Engineer: The target is a DUF4180 domain-containing protein from Bacteroidota.

Target sequence: MRIETHRIGQAKVAEIQAEGLVLTSVEDGLSLLGDLYYQGFDKIILHEENIAPEFFDLKTKLAGEVLQKFVQYRMPLAVVGDFSKYTSKSLRDFIYECNQGRQVNFVQELSSALKDL

Starting nanobody, numbered sequentially along the chain: QVQLVETGGGLVQPGGSLRLSCTASGFTIILYHMRWVRQAPGKGLEWLSGITGPMGLTTYADSVKGRFTISRDNAKNTLYLQMNSLQPDDTAVYFCAARPPLIVTSSGRVTGIWYWGQGTQVTVSS

Backbone model:
Amino acid sequence: MRIETHRIGQAKVAEIQAEGLVLTSVEDGLSLLGDLYYQGFDKIILHEENIAPEFFDLKTKLAGEVLQKFVQYRMPLAVVGDFSKYTSKSLRDFIYECNQGRQVNFVQELSSALKDL
Amino acid sequence: QVQLVETGGGLVQPGGSLRLSCTASGFTIILYHMRWVRQAPGKGLEWLSGITGPMGLTTYADSVKGRFTISRDNAKNTLYLQMNSLQPDDTAVYFCAARPPLIVTSSGRVTGIWYWGQGTQVTVSS
Repeated sequence: MRIETHRIGQAKVAEIQAEGLVLTSVEDGLSLLGDLYYQGFDKIILHEENIAPEFFDLKTKLAGEVLQKFVQYRMPLAVVGDFSKYTSKSLRDFIYECNQGRQVNFVQELSSALKDL
Repeated sequence: QVQLVETGGGLVQPGGSLRLSCTASGFTIILYHMRWVRQAPGKGLEWLSGITGPMGLTTYADSVKGRFTISRDNAKNTLYLQMNSLQPDDTAVYFCAARPPLIVTSSGRVTGIWYWGQGTQVTVSS
């Protein structure tokens, strides 16, 4: 696993780069949040390919539990990937509602994740 | 040298309680991510609970939520698992494990290895 640091103005943004899954549990999400929070990062970027598929199945509650903590600790999170492939109405509605704010965003390209700083 | 030693296992009747301890040496537990994992006879590893390093955020598996409580005493460098309302299917070897925080270097490379204790046996039986 590798973490690319992006410096946008005064903001320090961590982009997670890995060949496998990084976020598979609530514990994974909280550990990453804490590690980067205490190193002064202002935002975290994950790629969809590094997130367990269970995250995108809302019945597992993995997404809700992880994202609640990112919101609670005011750590913006962006997920970069192709979300048009998901057909679940509940997931599409969830993504749409998240994207109305700036705390949790699902975007197609890294540049979009960096632009909202 | 990093070392984790679990204690407090034993035989308990159904409905009983135990508190497991995991004493760490070679590192300060407040800086590390800590977890409890168990292995029932003939089963794989089951994650139970975790506590994050400096933030102290706790997580629980659904199977133990409400019955088990993870905590730590930083002065004693010791992690605890308070287990209440124990049932026979809680019978297992219980392990504690620790991982250092991810450190982002100028190269961007990060590493984190889980260190494991030897385990302590918990048996829930009449």

Analyst: All structures and outcomes discussed here are computed predictions, plausible but untested by experiment.

Engineer: What does P101I/R109T, in the binder's CDR3, do?

Analyst: Predicted affinity increases greatly, and this design becomes the parent sequence. P101 only grazes target D35, whereas I101 rests against target D35 and Y38. R109 makes little contact with target M1 and R2, while T109 packs against target I3 and hydrogen-bonds to its backbone. These gains apparently outweigh the losses elsewhere, including the salt bridge from binder R99 to target D35, though neither substitution can be credited alone.

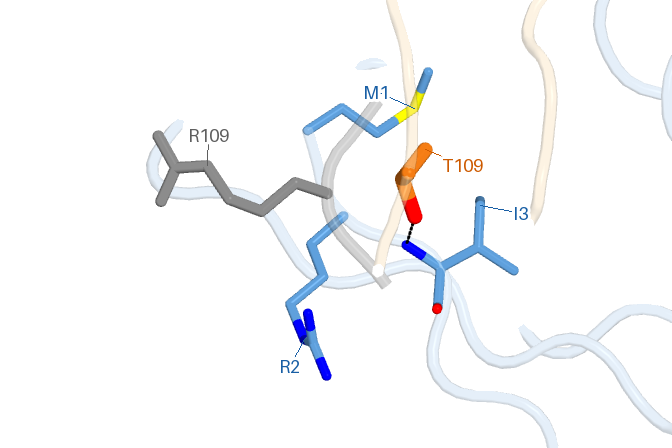
Binder R109T beside target M1, R2 and I3, with the old side chain in gray, the new one in orange and target residues in blue. Each close-up shows one of several predicted models, with close polar atoms joined by dashes; the text counts only contacts that most of the models share.

Engineer: How about M55R/G108L?

Analyst: It is predicted to bind far more weakly, so the parent sequence stays. Binder M55, in CDR2, lies against target G34, Y37 and Y73, and binder G108 sits close to target R2. The new design has no reliable modelled placement, so its contacts are unknown. A charge may suit that aromatic patch poorly, or leucine may not fit where glycine does.

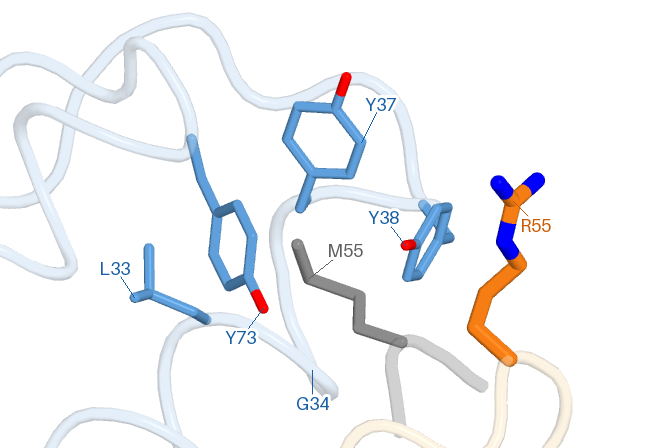
Binder M55R with target G34, Y37, Y38 and Y73.

Engineer: What happens with H33N in CDR1?

Analyst: The modelled interface improves, and H33N is carried forward. Histidine touches target S31 and hydrogen-bonds to target D35. Asparagine keeps that bond but gives up the S31 contact, and binder L102 loses its packing with target I3. Those losses do not explain the gain, but a smaller polar side chain may make the same bond more comfortably.

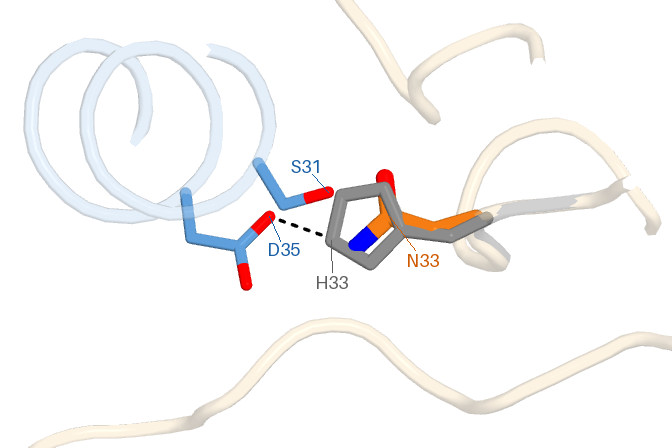
Binder H33N with target S31 and D35.

Engineer: And G50N/L102P on that background?

Analyst: That pair is predicted to be very harmful and is dropped. Binder N50 presses against target E27, which glycine scarcely reaches, and E27 loses its salt bridge with binder R35 and its hydrogen bond with binder W47. The salt bridge between binder K65 and target E65 also goes. In CDR3, P102 adds packing with target M1 and I3 but loses leucine's backbone hydrogen bond to target D35, consistent with proline having no backbone NH. Either disruption could be responsible.

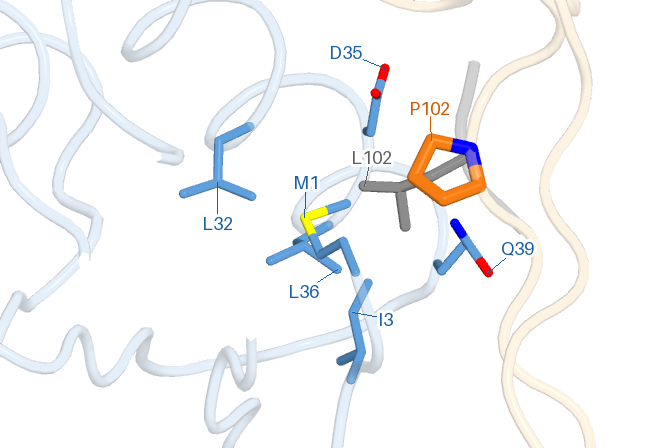
Binder L102P among target M1, I3, D35 and Q39.

Engineer: What about I101T/I103M?

Analyst: Predicted affinity decreases, and the parent sequence is retained. Binder T101 still meets target D35 but lacks isoleucine's contact with target Y38. Binder position 103 only brushes target Q39 with either side chain. The loss of hydrophobic packing against the tyrosine is the likelier cause, although the pair does not isolate it.

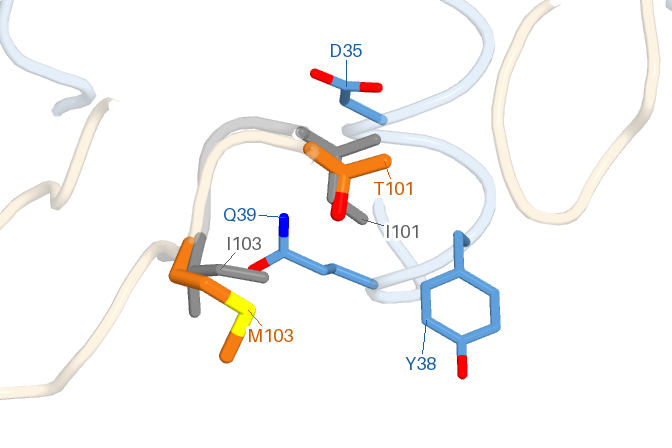
Binder I101T/I103M with target D35, Y38 and Q39.

Engineer: How does T109P fare?

Analyst: It is predicted to bind more weakly and is not kept. Like threonine, proline lies against target R2 and I3, but the hydrogen bond to the I3 backbone disappears. Binder L102 regains contact with target I3, apparently without making up the difference. This suggests that the threonine hydroxyl matters, though proline's rigidity could also contribute.

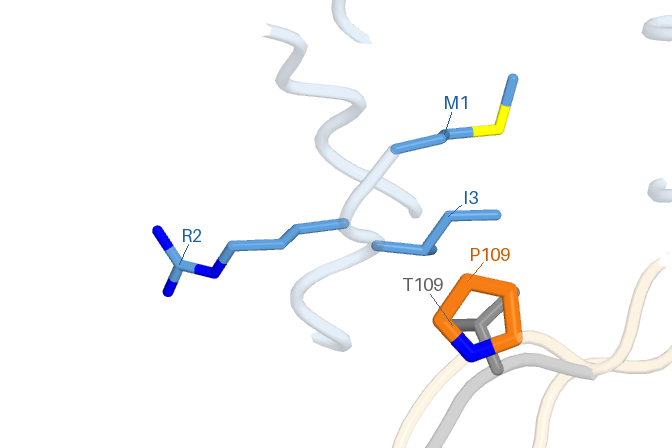
Binder T109P beside target M1, R2 and I3.

Engineer: What is the effect of N33D/W114P?

Analyst: The modelled interface deteriorates sharply, so both are discarded. In the parent sequence, N33 hydrogen-bonds to target D35, and W114 in CDR3 has only marginal contact with target E27. The variant cannot be positioned on the target with confidence. Aspartate could repel target D35, while replacing tryptophan with proline could distort the base of CDR3.

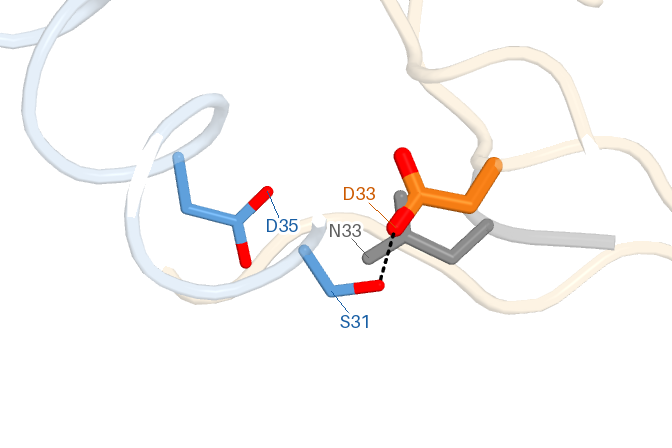
Binder N33D with target S31 and D35.

Engineer: What does M55I/T59S do in CDR2?

Analyst: This design is predicted to bind more tightly and becomes the parent sequence. Binder I55 covers target G34, Y37 and Y73, just as methionine does. Binder T59 packs against target L30, whereas S59 merely skims target V26, E27 and L30. The contacts offer no clear explanation. The less flexible isoleucine may cost less to hold in place, or serine may ease crowding.

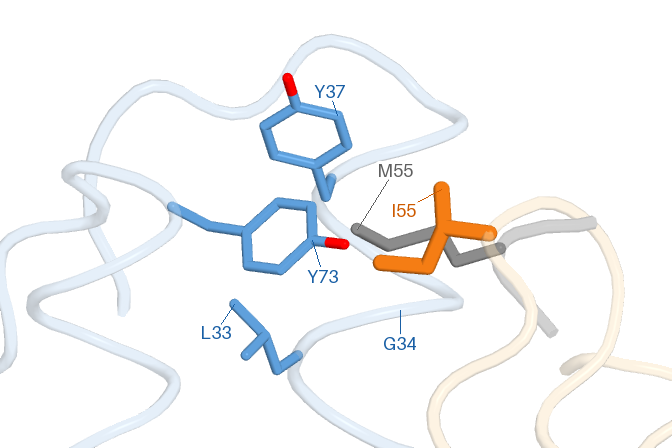
Binder M55I with target L33, G34, Y37 and Y73.

Engineer: And S59T/V104I?

Analyst: Together they are predicted to be harmful, and neither is adopted. Binder T59 makes fuller contact with target V26 and L30 than serine does. Binder I104 keeps valine's packing with target I3 and F41 and its backbone hydrogen bond to target Q39, and also reaches target L36. More contact is therefore no guarantee of a better design, and the added bulk may fit poorly at either site.

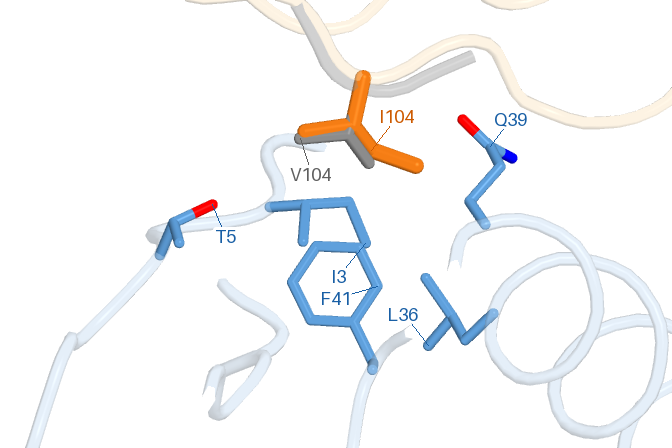
Binder V104I among target I3, L36, Q39 and F41.

Engineer: What about I103L alone?

Analyst: It is predicted to be harmless, with no clear benefit, so the parent sequence keeps I103. Both side chains make only glancing contact with target Q39, which probably explains why exchanging them matters so little.

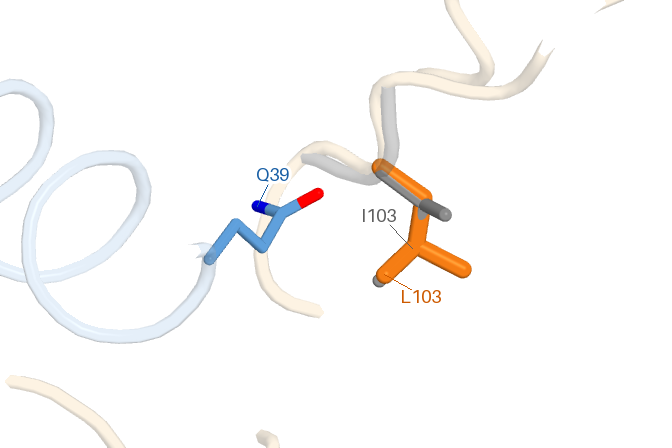
Binder I103L beside target Q39.

Engineer: How does S59T/T109I compare with the parent sequence?

Analyst: Predicted affinity decreases, and the pair is set aside. Binder T59 again settles against target V26 and L30, while binder L57 loses contact with target L33. Binder I109 still touches target I3 but gives up threonine's hydrogen bond to that backbone and its packing with target R2. The missing bond echoes T109P, though S59T may share the blame.

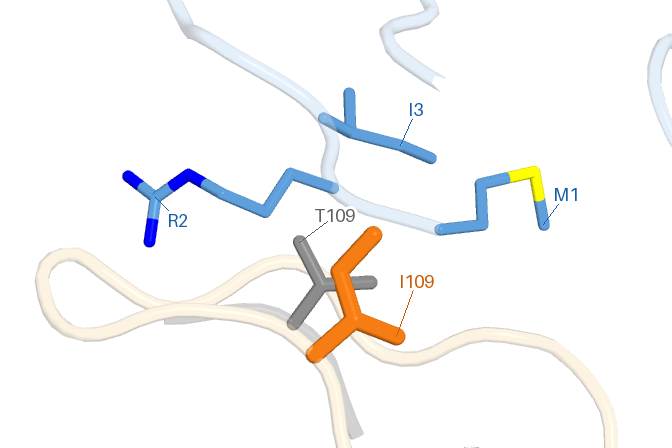
Binder T109I beside target M1, R2 and I3.

Engineer: What happens with N33H/L57Y?

Analyst: The design is predicted to bind much more weakly, leaving the parent sequence in place. Binder H33 keeps the hydrogen bond to target D35 and again touches target S31. Binder L57 nestles among target L30, L33 and Y73, but Y57 lies against target V26, E27 and L30 instead. Target E27 gains a hydrogen bond from binder S59 and loses its bonds with binder R35 and W47. The bulky tyrosine may drive this rearrangement, but histidine is already the less favored residue at binder position 33.

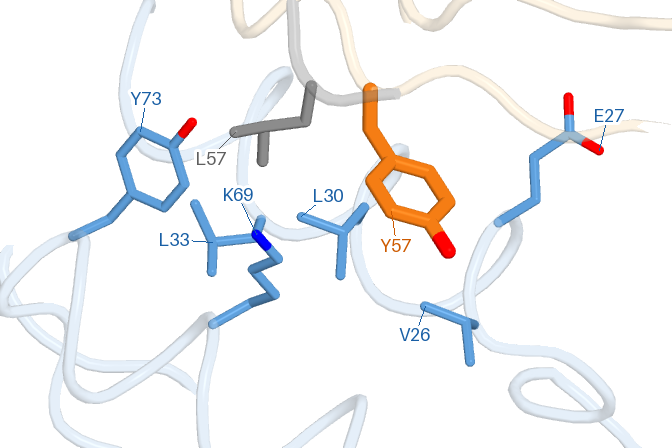
Binder L57Y among target V26, E27, L30, L33 and Y73.

Engineer: And T109F?

Analyst: The modelled interface deteriorates, so threonine stays. Phenylalanine keeps the packing with target R2 and I3 and adds target M1, but its side chain cannot hydrogen-bond to the I3 backbone. As with proline and isoleucine here, nonpolar contact seems a poor replacement for that bond.

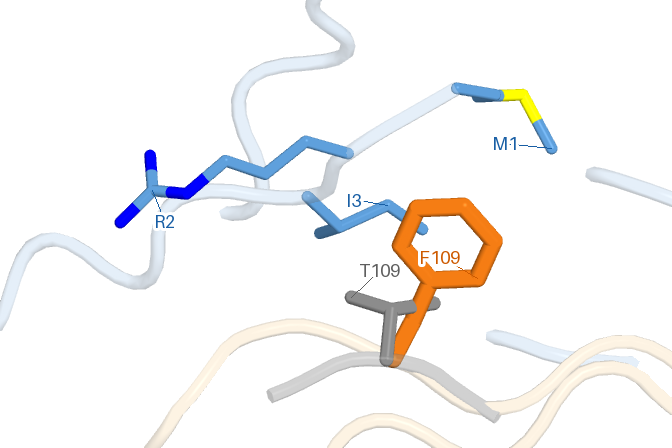
Binder T109F beside target M1, R2 and I3.

Engineer: What does L57A/L102N do?

Analyst: Predicted affinity decreases steeply, and neither substitution is carried forward. Binder A57 still touches target L30 and Y73 but no longer reaches target L33. Binder N102 preserves the backbone hydrogen bonds to target D35 and Q39, while trading leucine's packing against D35 for another hydrogen bond. Both substitutions remove hydrophobic surface, a plausible cause, but their shares cannot be separated.

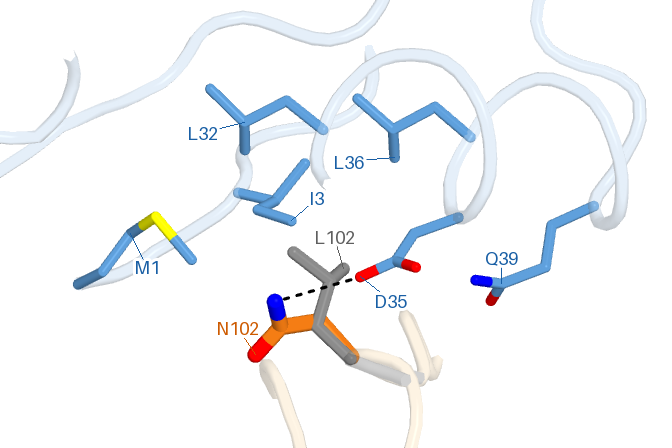
Binder L102N among target L32, D35, L36 and Q39.

Engineer: How about T52L in CDR2?

Analyst: It is predicted to be harmful and is not adopted. Leucine keeps threonine's contact with target L30 and adds target S31, so the contacts alone do not account for the outcome. The larger side chain may crowd the target helix.

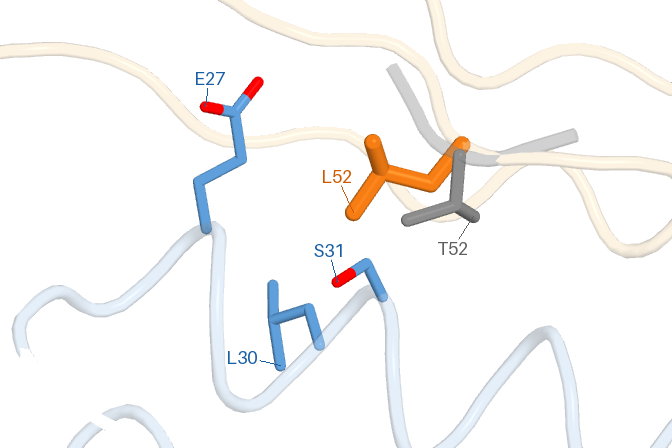
Binder T52L with target E27, L30 and S31.

Engineer: Which design is best overall?

Analyst: The one carrying H33N/M55I/T59S/P101I/R109T. It is predicted to bind far more tightly than the starting nanobody, and its interface is modelled with confidence.

Final sequence: QVQLVETGGGLVQPGGSLRLSCTASGFTIILYNMRWVRQAPGKGLEWLSGITGPIGLTSYADSVKGRFTISRDNAKNTLYLQMNSLQPDDTAVYFCAARPILIVTSSGTVTGIWYWGQGTQVTVSS

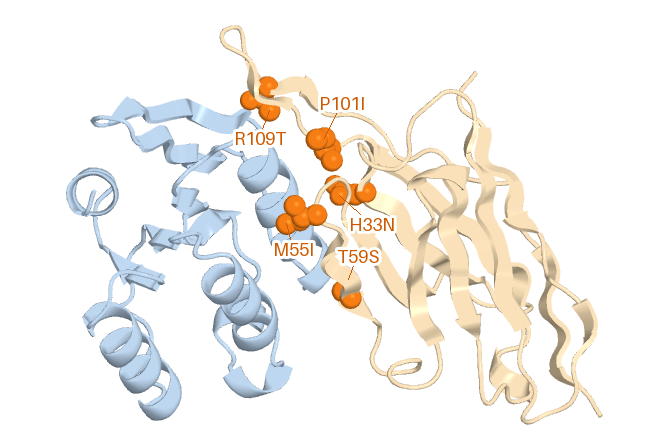
The whole final complex, with the target in pale blue, the binder in pale orange and side chains that differ from the start as orange spheres.

Engineer: So what does this target want from a binder?

Analyst: The predictions favor compact polar side chains at binder positions 33 and 109: asparagine bonding to target D35, and threonine bonding to the backbone of target I3. Single substitutions support both preferences.

They also favor medium-sized aliphatic side chains, although that evidence comes from paired substitutions. Binder I55 covers target G34, Y37 and Y73, binder L57 meets target L30, L33 and Y73, and binder I101 reaches target Y38. Binder L102 and V104 combine packing with backbone hydrogen bonds, L102 to target D35 and Q39, and V104 to Q39. In the binder's framework, R35 and W47 hold target E27, and K65 pairs with target E65. Small hydroxyl-bearing residues appear to suit binder positions 52 and 59, while position 103 accepts isoleucine or leucine.

The predictions argue against nonpolar replacements for binder T109 and against leucine at 52. Less certainly, they disfavor charge at binder position 55, an acid at 33, proline at 102 or 114, polar residues at 101 or 102, a much larger or smaller residue at 57, and extra bulk at 50, 59, 104 or 108. Added contact does not appear to pay when it costs an existing hydrogen bond to the target's backbone or displaces the partners of target E27.